# Designing a minibinder against an ArpU family regulator

The target is an ArpU family phage packaging/lysis transcriptional regulator from Macrococcus.

Target sequence: MKEFNDDLLLNVKMTRKNMIKCLKRYRKLDELCLFTNEMRVTSSYSEKIVTQNYGLNKLEKVVDKNIKREQLLKERENLKKDISESFNILDEEERFIIENKFLKKYTESDISLYMDLHIGKTKYYDIKNSALMKMAIFLGLEVYESL

Starting binder: SDDDLELLAEALTEILQLMLKRNQRLLARSRDPEDRARFQRQIEANQAILAIAAPGTAESILAAVVAFHASVAQAREDDRRARRRRRRRDDDD

Backbone model:
């Protein structure tokens, strides 16, 4: 039997959860960046109104929203780069599952996905879980058991 | 557990094999000597890490994971340098 010491105890469940959290965060940021772009256009219009008709409190709120927008865009771009690079180590079935389960605007159910791929439920979850683990390791998101 | 170590080893091996295939394709398509040297170094790194992992022990797999993260960081840096060199050439033209 292989010996596994405390320093080498991979937490498989949490490692996959970290990867799922990363994918969901990216999707949420993508949604927020679209909304924030609308706020940027509205904020530019609001800045014109504030300088003409209203007080400095509204200008400070517009500046604060623009700073938050910039931070969200930077985080989104960083995650986009990371996720895109990780797709290079996935095959077509794995990419299809990850994109359609987690990243598309209208995500698909697991059942719909394994029907689309013409594979059984067990094989589908094996592929999905393997893809999540590989992405996590590639991105350095693996975690080990805490003592 | 033994299953957790096996999952880690399998995932790392699959990642490295796919990266190796990708780097080999990039090398075959590249004519620029600096690009070819870069892809060759990445191929050699992929192969070295697979060799580190080969015994399949917990120690060997952890060492391979550490080496893998170092190699990814180095490849990202090398890729950034290559983009800067191309921009300079394009600007000179």
């Amino acid at each position: 039997m292989k010996e596994f010491n405390d320093d080498l105890l991979l937490n498989v469940k949490m490692t996959r959860k970290n990867m799922i959290k990363c994918l969901k965060r990216y999707r949420k940021l993508d949604e927020l960046c679209l909304f924030t772009n609308e706020m940027r256009v509205t904020s530019s219009y609001s800045e014109k109104i504030v300088t003409q008709n209203y007080g400095l409190n509204k200008l400070e709120k517009v500046v604060d929203k623009n700073i938050k927008r910039e931070q969200l865009l930077k985080e989104r771009e960083n995650l986009k780069k990371d996720i895109s690079e990780s797709f290079n180590i996935l095959d077509e079935e794995e990419r299809f599952i990850i994109e359609n389960k987690f990243l598309k605007k209208y995500t698909e159910s697991d059942i719909s996905l394994y029907m689309d791929l013409h594979i059984g439920k067990t094989k589908y979850y094996d592929i999905k879980n393997s893809a999540l683990m590989k992405m996590a390791i590639f991105l350095g998101l693996e975690v080990y058991e805490s003592l | 557990s033994d299953d957790d170590l096996e999952l880690l080893a399998e995932a790392l091996t699959e990642i490295l094999q796919l990266m190796l295939k990708r780097n080999q394709r990039l090398l075959a398509r590249s004519r620029d000597p600096e690009d070819r040297a870069r892809f060759q170094r990445q191929i050699e790194a992929n192969q070295a890490i697979l060799a580190i992992a080969a015994p399949g022990t917990a120690e060997s797999i952890l060492a391979a994971v550490v080496a893998f993260h170092a190699s990814v960081a180095q490849a990202r840096e090398d890729d950034r340098r290559a983009r800067r060199r191309r921009r300079r050439r394009d600007d000179d033209d």

All structures and binding outcomes here are computational predictions, and none has been measured.

## Arg76Gln

Q: Judge the binder's Arg76Gln mutation: does predicted binding drop relative to the parent, the best design so far?

A: Yes, it drops. Arg76, on helix 3, forms salt bridges with the target's Asp82 and Glu85. Neutral glutamine only grazes target Lys81 and Asp82, so lost charge pairing is the likely cost. The parent stays.

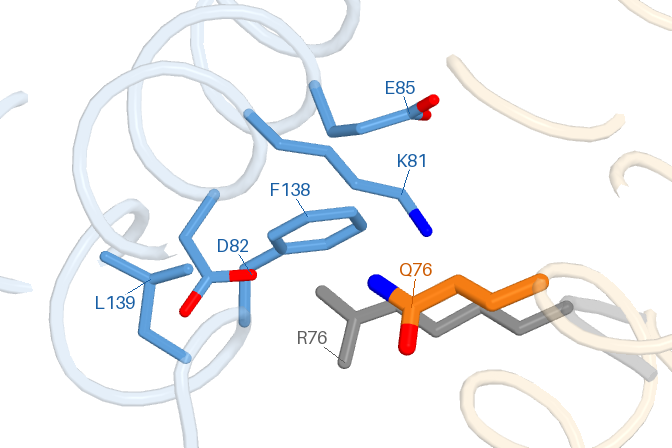
Arg76Gln near target Lys81, Asp82 and Glu85, with the old side chain gray, the new one orange and target residues blue. The close-ups each come from a single predicted structure, whose polar contacts are dashed; the text counts only contacts that most of the models share.

## Arg22Lys

Q: Does Arg22Lys weaken or strengthen the modelled association?

A: Neither, and the parent stays. Both long, positive side chains reach from helix 1 to rest against the target's Asn88.

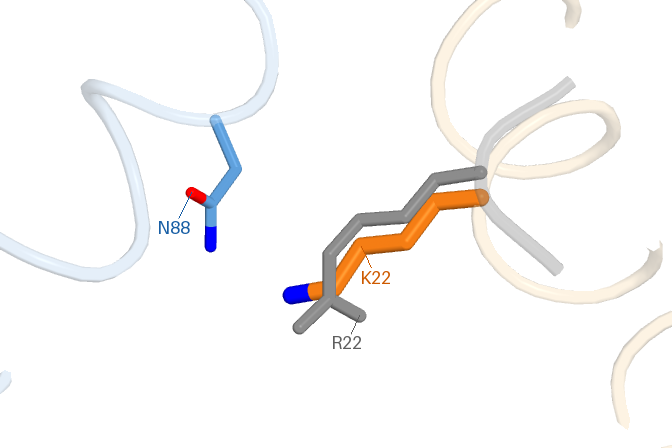
Arg22Lys beside target Asn88.

## Ile15Val

Q: In short, what is the expected effect of Ile15Val?

A: Much weaker binding, so we keep isoleucine. From helix 1, it packs against the target's Ile89, Lys134, Ile137 and Phe138. Valine, a carbon shorter, loses Ile137 and Phe138. Although binder Phe68 picks up Ile137, this greasy patch seems to need the longer side chain.

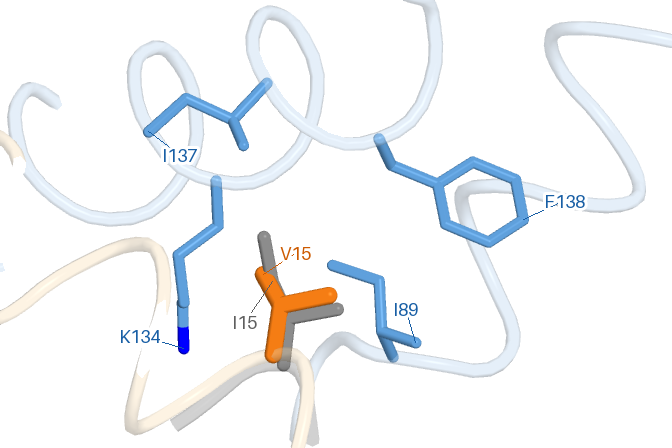
Ile15Val among target Ile89, Lys134, Ile137 and Phe138.

## Asp2Tyr and Ala58Phe

Q: Judge Asp2Tyr with Ala58Phe: does predicted binding fall?

A: Yes, and neither is kept. Position 2, on helix 1, makes no lasting target contact with either residue. On helix 3, Ala58 brushes the target's Phe4 and Leu8, whereas phenylalanine packs against Phe4. This candidate alone cannot tell us which mutation does the harm.

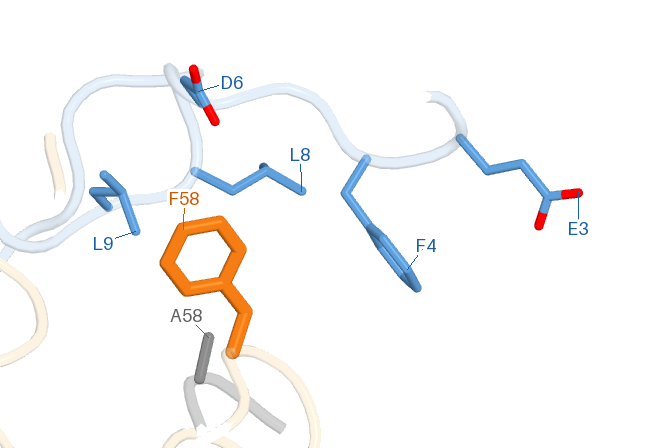
Ala58Phe near target Phe4 and Leu8.

## Asp2Tyr

Q: Does Asp2Tyr alone strengthen or weaken predicted binding?

A: Neither, so the parent stands. Tyrosine, like aspartate, finds no steady partner on the target. That points to Phe58 as the previous candidate's problem, perhaps because the ring is too bulky there.

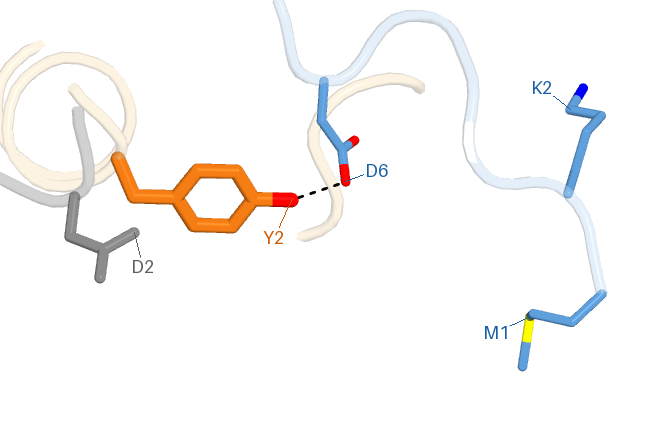
Asp2Tyr with target Met1, Lys2 and Asp6.

## Arg76Trp

Q: What should we expect Arg76Trp to do to binding?

A: Diminish it sharply, so it is discarded. Tryptophan lies against the target's Asp82 and Glu85 but cannot replace arginine's salt bridges. A large, uncharged ring probably covers these acids without compensating their charge.

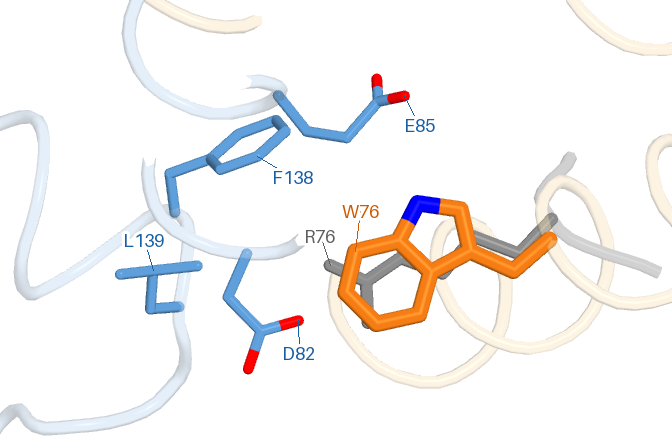
Arg76Trp beside target Asp82 and Glu85.

## Arg76Glu

Q: Judge Arg76Glu: does computed binding decline?

A: Yes, it declines. The salt bridges give way to a negative charge close to the target's Asp82 and Glu85, which presumably repel it. Arginine stays, having outdone neutral, aromatic and acidic replacements.

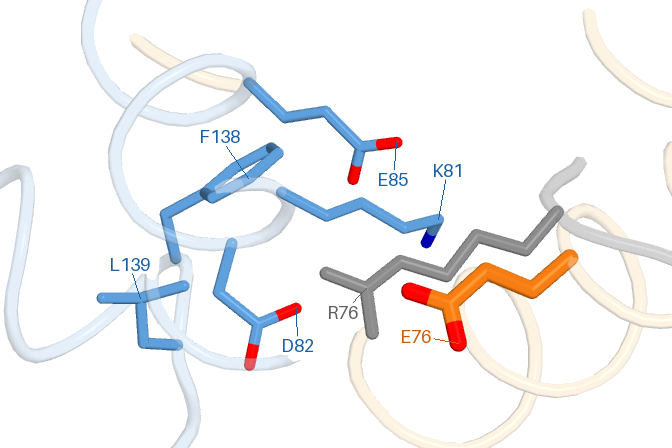
Arg76Glu facing target Asp82 and Glu85.

## Leu18Gly

Q: Does Leu18Gly weaken or strengthen the modelled association?

A: It strengthens it, and this candidate becomes the parent. Leu18, on helix 1, packs against the target's Ile89, while glycine has no steady contact. Binder Arg83 also comes near the similarly charged target Lys81. Neither change explains the gain, though removing bulk might let the helix settle differently.

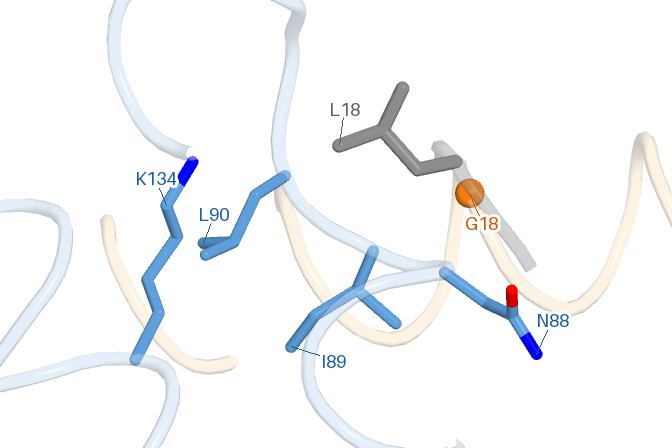
Leu18Gly near target Asn88 and Ile89.

## Met19Trp

Q: Briefly, how is Met19Trp expected to affect binding?

A: It should weaken it greatly, and we keep the parent. Met19, on helix 1, lies against the target's Phe138, but tryptophan holds no stable contact. The rigid ring may not fit where flexible methionine does. Binder Asp4 also ends up near another acid, target Glu145.

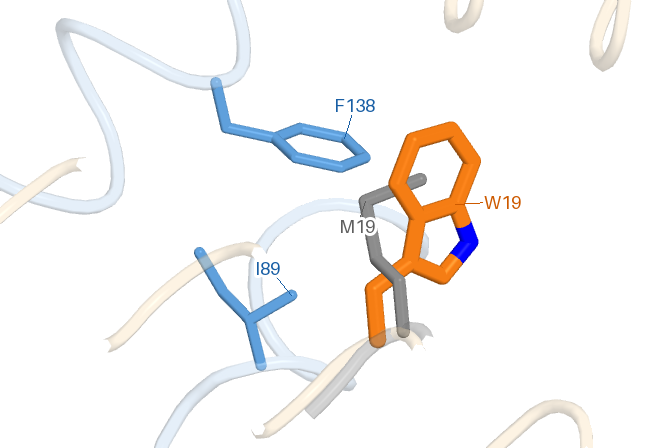
Met19Trp near target Ile89 and Phe138.

## Met19Ser and Arg22His

Q: Judge Met19Ser with Arg22His: does predicted binding drop?

A: No, it climbs, and both pass into the new parent. Histidine keeps arginine's packing against the target's Asn88 and adds a hydrogen bond, which suits that polar amide. Serine gives up methionine's contact with target Phe138 and just brushes Ile89, which binder Ile15 now leaves. The hydrogen bond is a plausible cause, but neither mutation is tested alone.

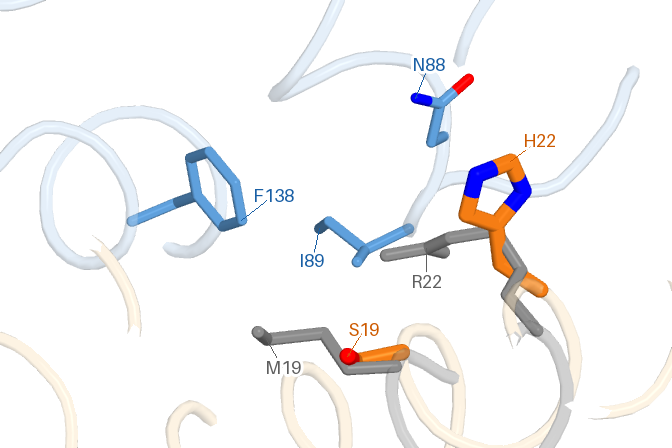
Met19Ser and Arg22His with target Asn88, Ile89 and Phe138.

## His69Asn

Q: Does His69Asn strengthen or weaken the predicted association?

A: It weakens it severely, so histidine stays. His69, on helix 3, hydrogen-bonds to Glu142 in a target loop. With asparagine, the model cannot place the binder reliably, leaving no new contacts to interpret. Histidine's reach or ring shape may matter.

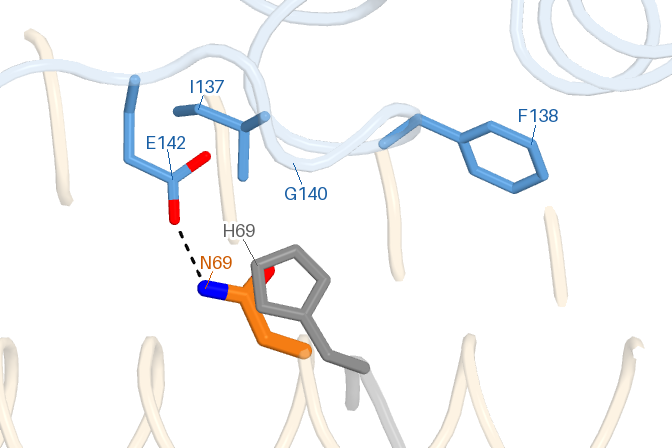
His69Asn near target Ile137, Gly140 and Glu142.

## Phe68Leu

Q: What is the expected effect of Phe68Leu?

A: Enhanced binding, which makes this candidate the parent. Phe68, on helix 3, packs against the target's Phe138, whereas leucine only skims Ile137 and Phe138. Its neighbors adjust: binder Val72 now meets Phe138, and binder His69 trades its bond to Glu142 for one to the target's Ile137 backbone, also resting on Gly140. The smaller side chain seems to let the helix sit better.

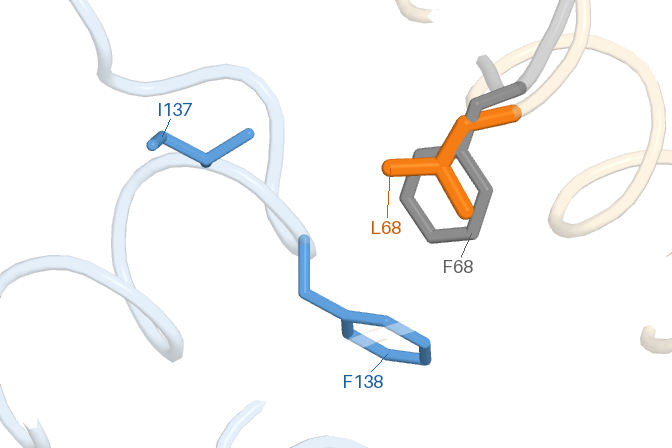
Phe68Leu beside target Ile137 and Phe138.

## His22Gln

Q: Judge His22Gln: does modelled binding fall?

A: Yes, so His22 remains. Glutamine still rests on the target's Asn88 but loses the hydrogen bond. Although glutamine can form such bonds, histidine apparently has the better geometry here.

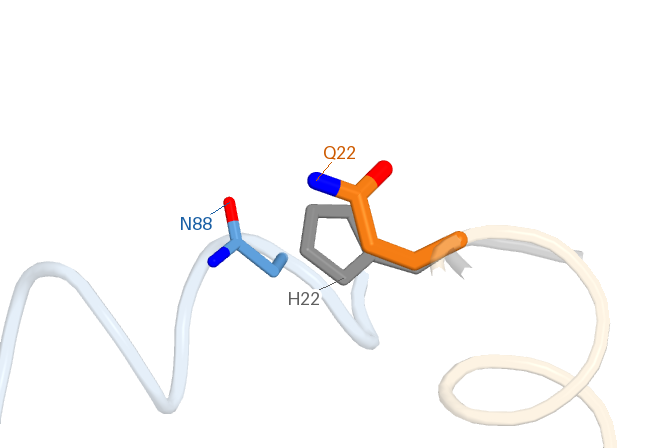
His22Gln beside target Asn88.

## Leu62His

Q: Does Leu62His weaken or strengthen predicted binding?

A: Neither, and leucine stays. Both residues pack from helix 3 against the target's Leu8 and Tyr144, and histidine adds a hydrogen bond to that leucine's backbone. The cost of sheltering a polar ring may cancel the benefit.

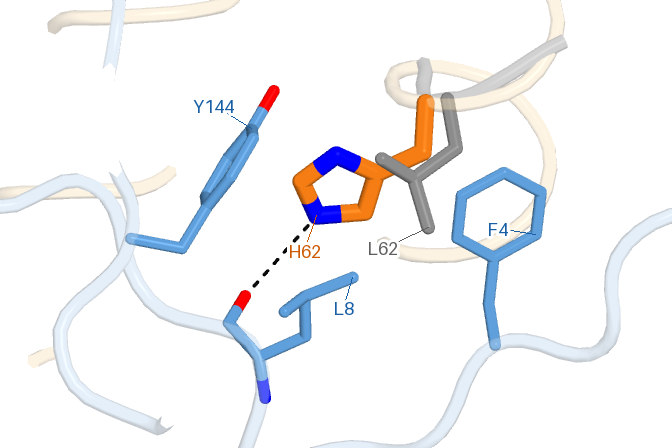
Leu62His with target Leu8 and Tyr144.

## Ala70Arg

Q: What should we expect from Ala70Arg?

A: No real effect on binding, so the parent stands. Neither residue at this helix 3 position engages the target, leaving the new charge without a partner across the interface.

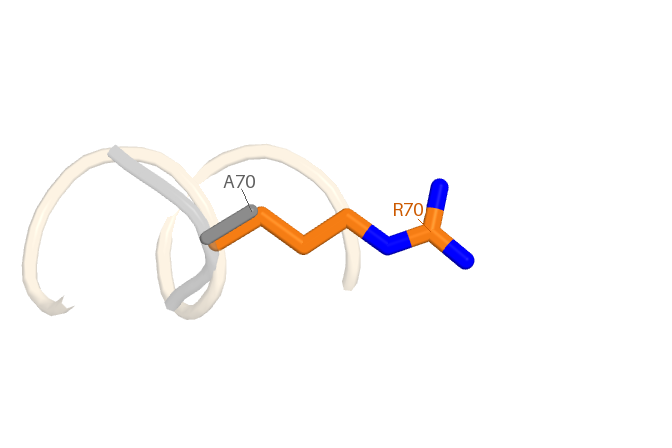
Ala70Arg, with no target residue close enough to draw.

## Ala11Trp and Ser19Val

Q: Judge Ala11Trp with Ser19Val: does predicted binding drop?

A: No, it holds steady, and neither is kept. On helix 1, Ala11 grazes the target's Met133, Lys134 and Ile137. Tryptophan packs against these plus Leu10 and Val12, and hydrogen-bonds to Ser130. Valine swaps serine's light touch on target Ile89 for packing on Phe138, and binder Ile15 regains Ile89. However, binder Leu7 loses target Val12 and Met133, so gains and losses may balance.

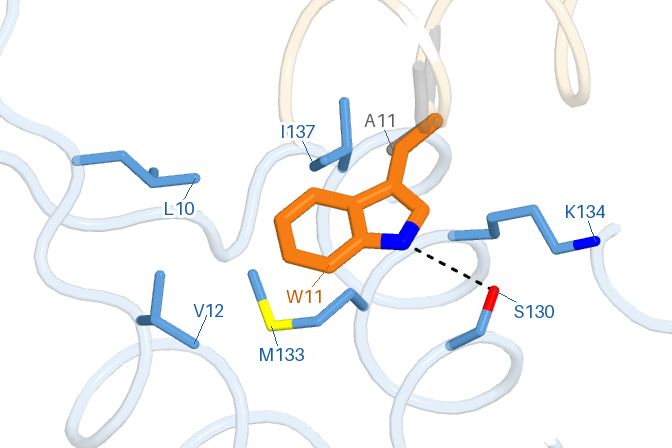
Ala11Trp among target Leu10, Val12, Ser130, Met133, Lys134 and Ile137.

## Gln47Arg

Q: Does Gln47Arg strengthen or weaken the computed association?

A: Neither, and we keep the parent. Position 47 is on helix 2, where neither glutamine nor arginine makes lasting contact with the target.

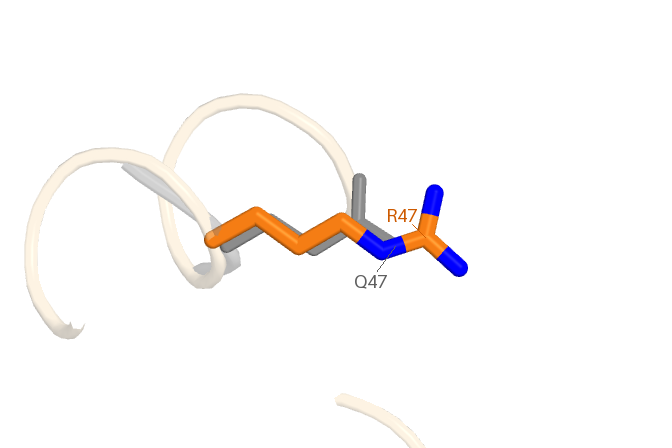
Gln47Arg, with no target residue within drawing range.

## Leu7Ile

Q: In a word or two, what is the expected effect of Leu7Ile?

A: Little change, so leucine stays. Leu7, on helix 1, packs against the target's Val12 and Met133. Isoleucine, equally greasy but branched differently, keeps only Val12, suggesting that the Met133 contact adds little.

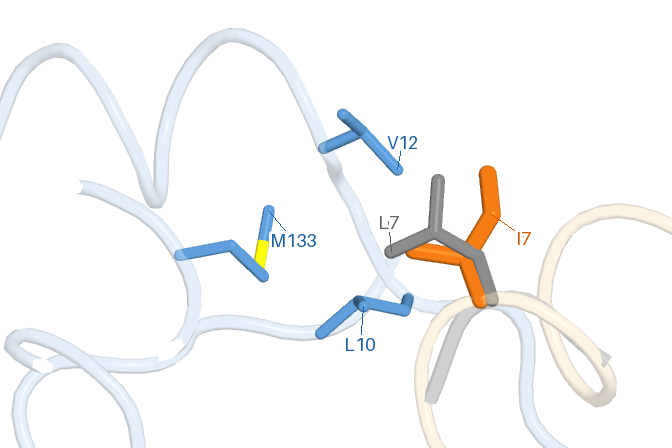
Leu7Ile near target Val12 and Met133.

## What the target wants

The best design carries Leu18Gly, Met19Ser, Arg22His and Phe68Leu. It is predicted to bind far better than the starting binder, with a confidently modelled interface.

Final binder: SDDDLELLAEALTEILQGSLKHNQRLLARSRDPEDRARFQRQIEANQAILAIAAPGTAESILAAVVALHASVAQAREDDRRARRRRRRRDDDD

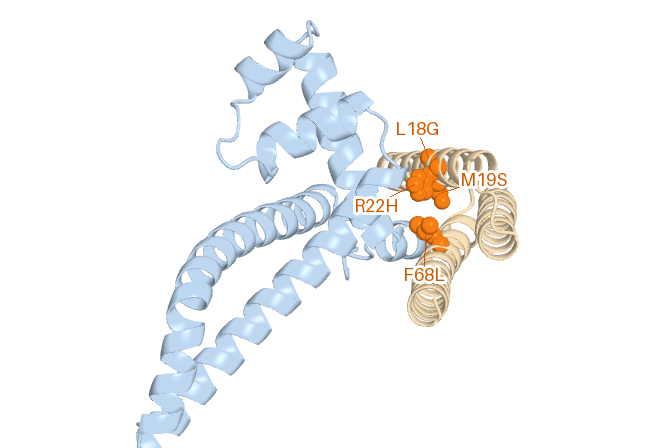
The final complex, with the target pale blue, the binder pale orange and side chains that differ from the start as orange spheres.

The predictions favor a hydrophobic center built from helices 1 and 3. Binder position 15 needs isoleucine's reach to the target's Ile137 and Phe138. Binder Leu7, Leu8, Leu62 and Val72 supply further packing, with isoleucine tolerated at 7 and histidine at 62.

Around that center, they favor specific polar partners: binder Arg76 for the target's Asp82 and Glu85, binder His22 for target Asn88, and binder His69 for the backbone of target Ile137. Binder Glu14 also forms a salt bridge with target Lys134, though its importance is untested.

Smaller side chains are favored at binder positions 18 and 68, and serine works at 19 alongside His22. The predictions argue against shortening Ile15, replacing Arg76 or His69 with the residues tried, and placing large rings at 19 or, probably, 58. Mutations away from the contact surface make little difference, and extra contacts alone do not guarantee better predicted binding.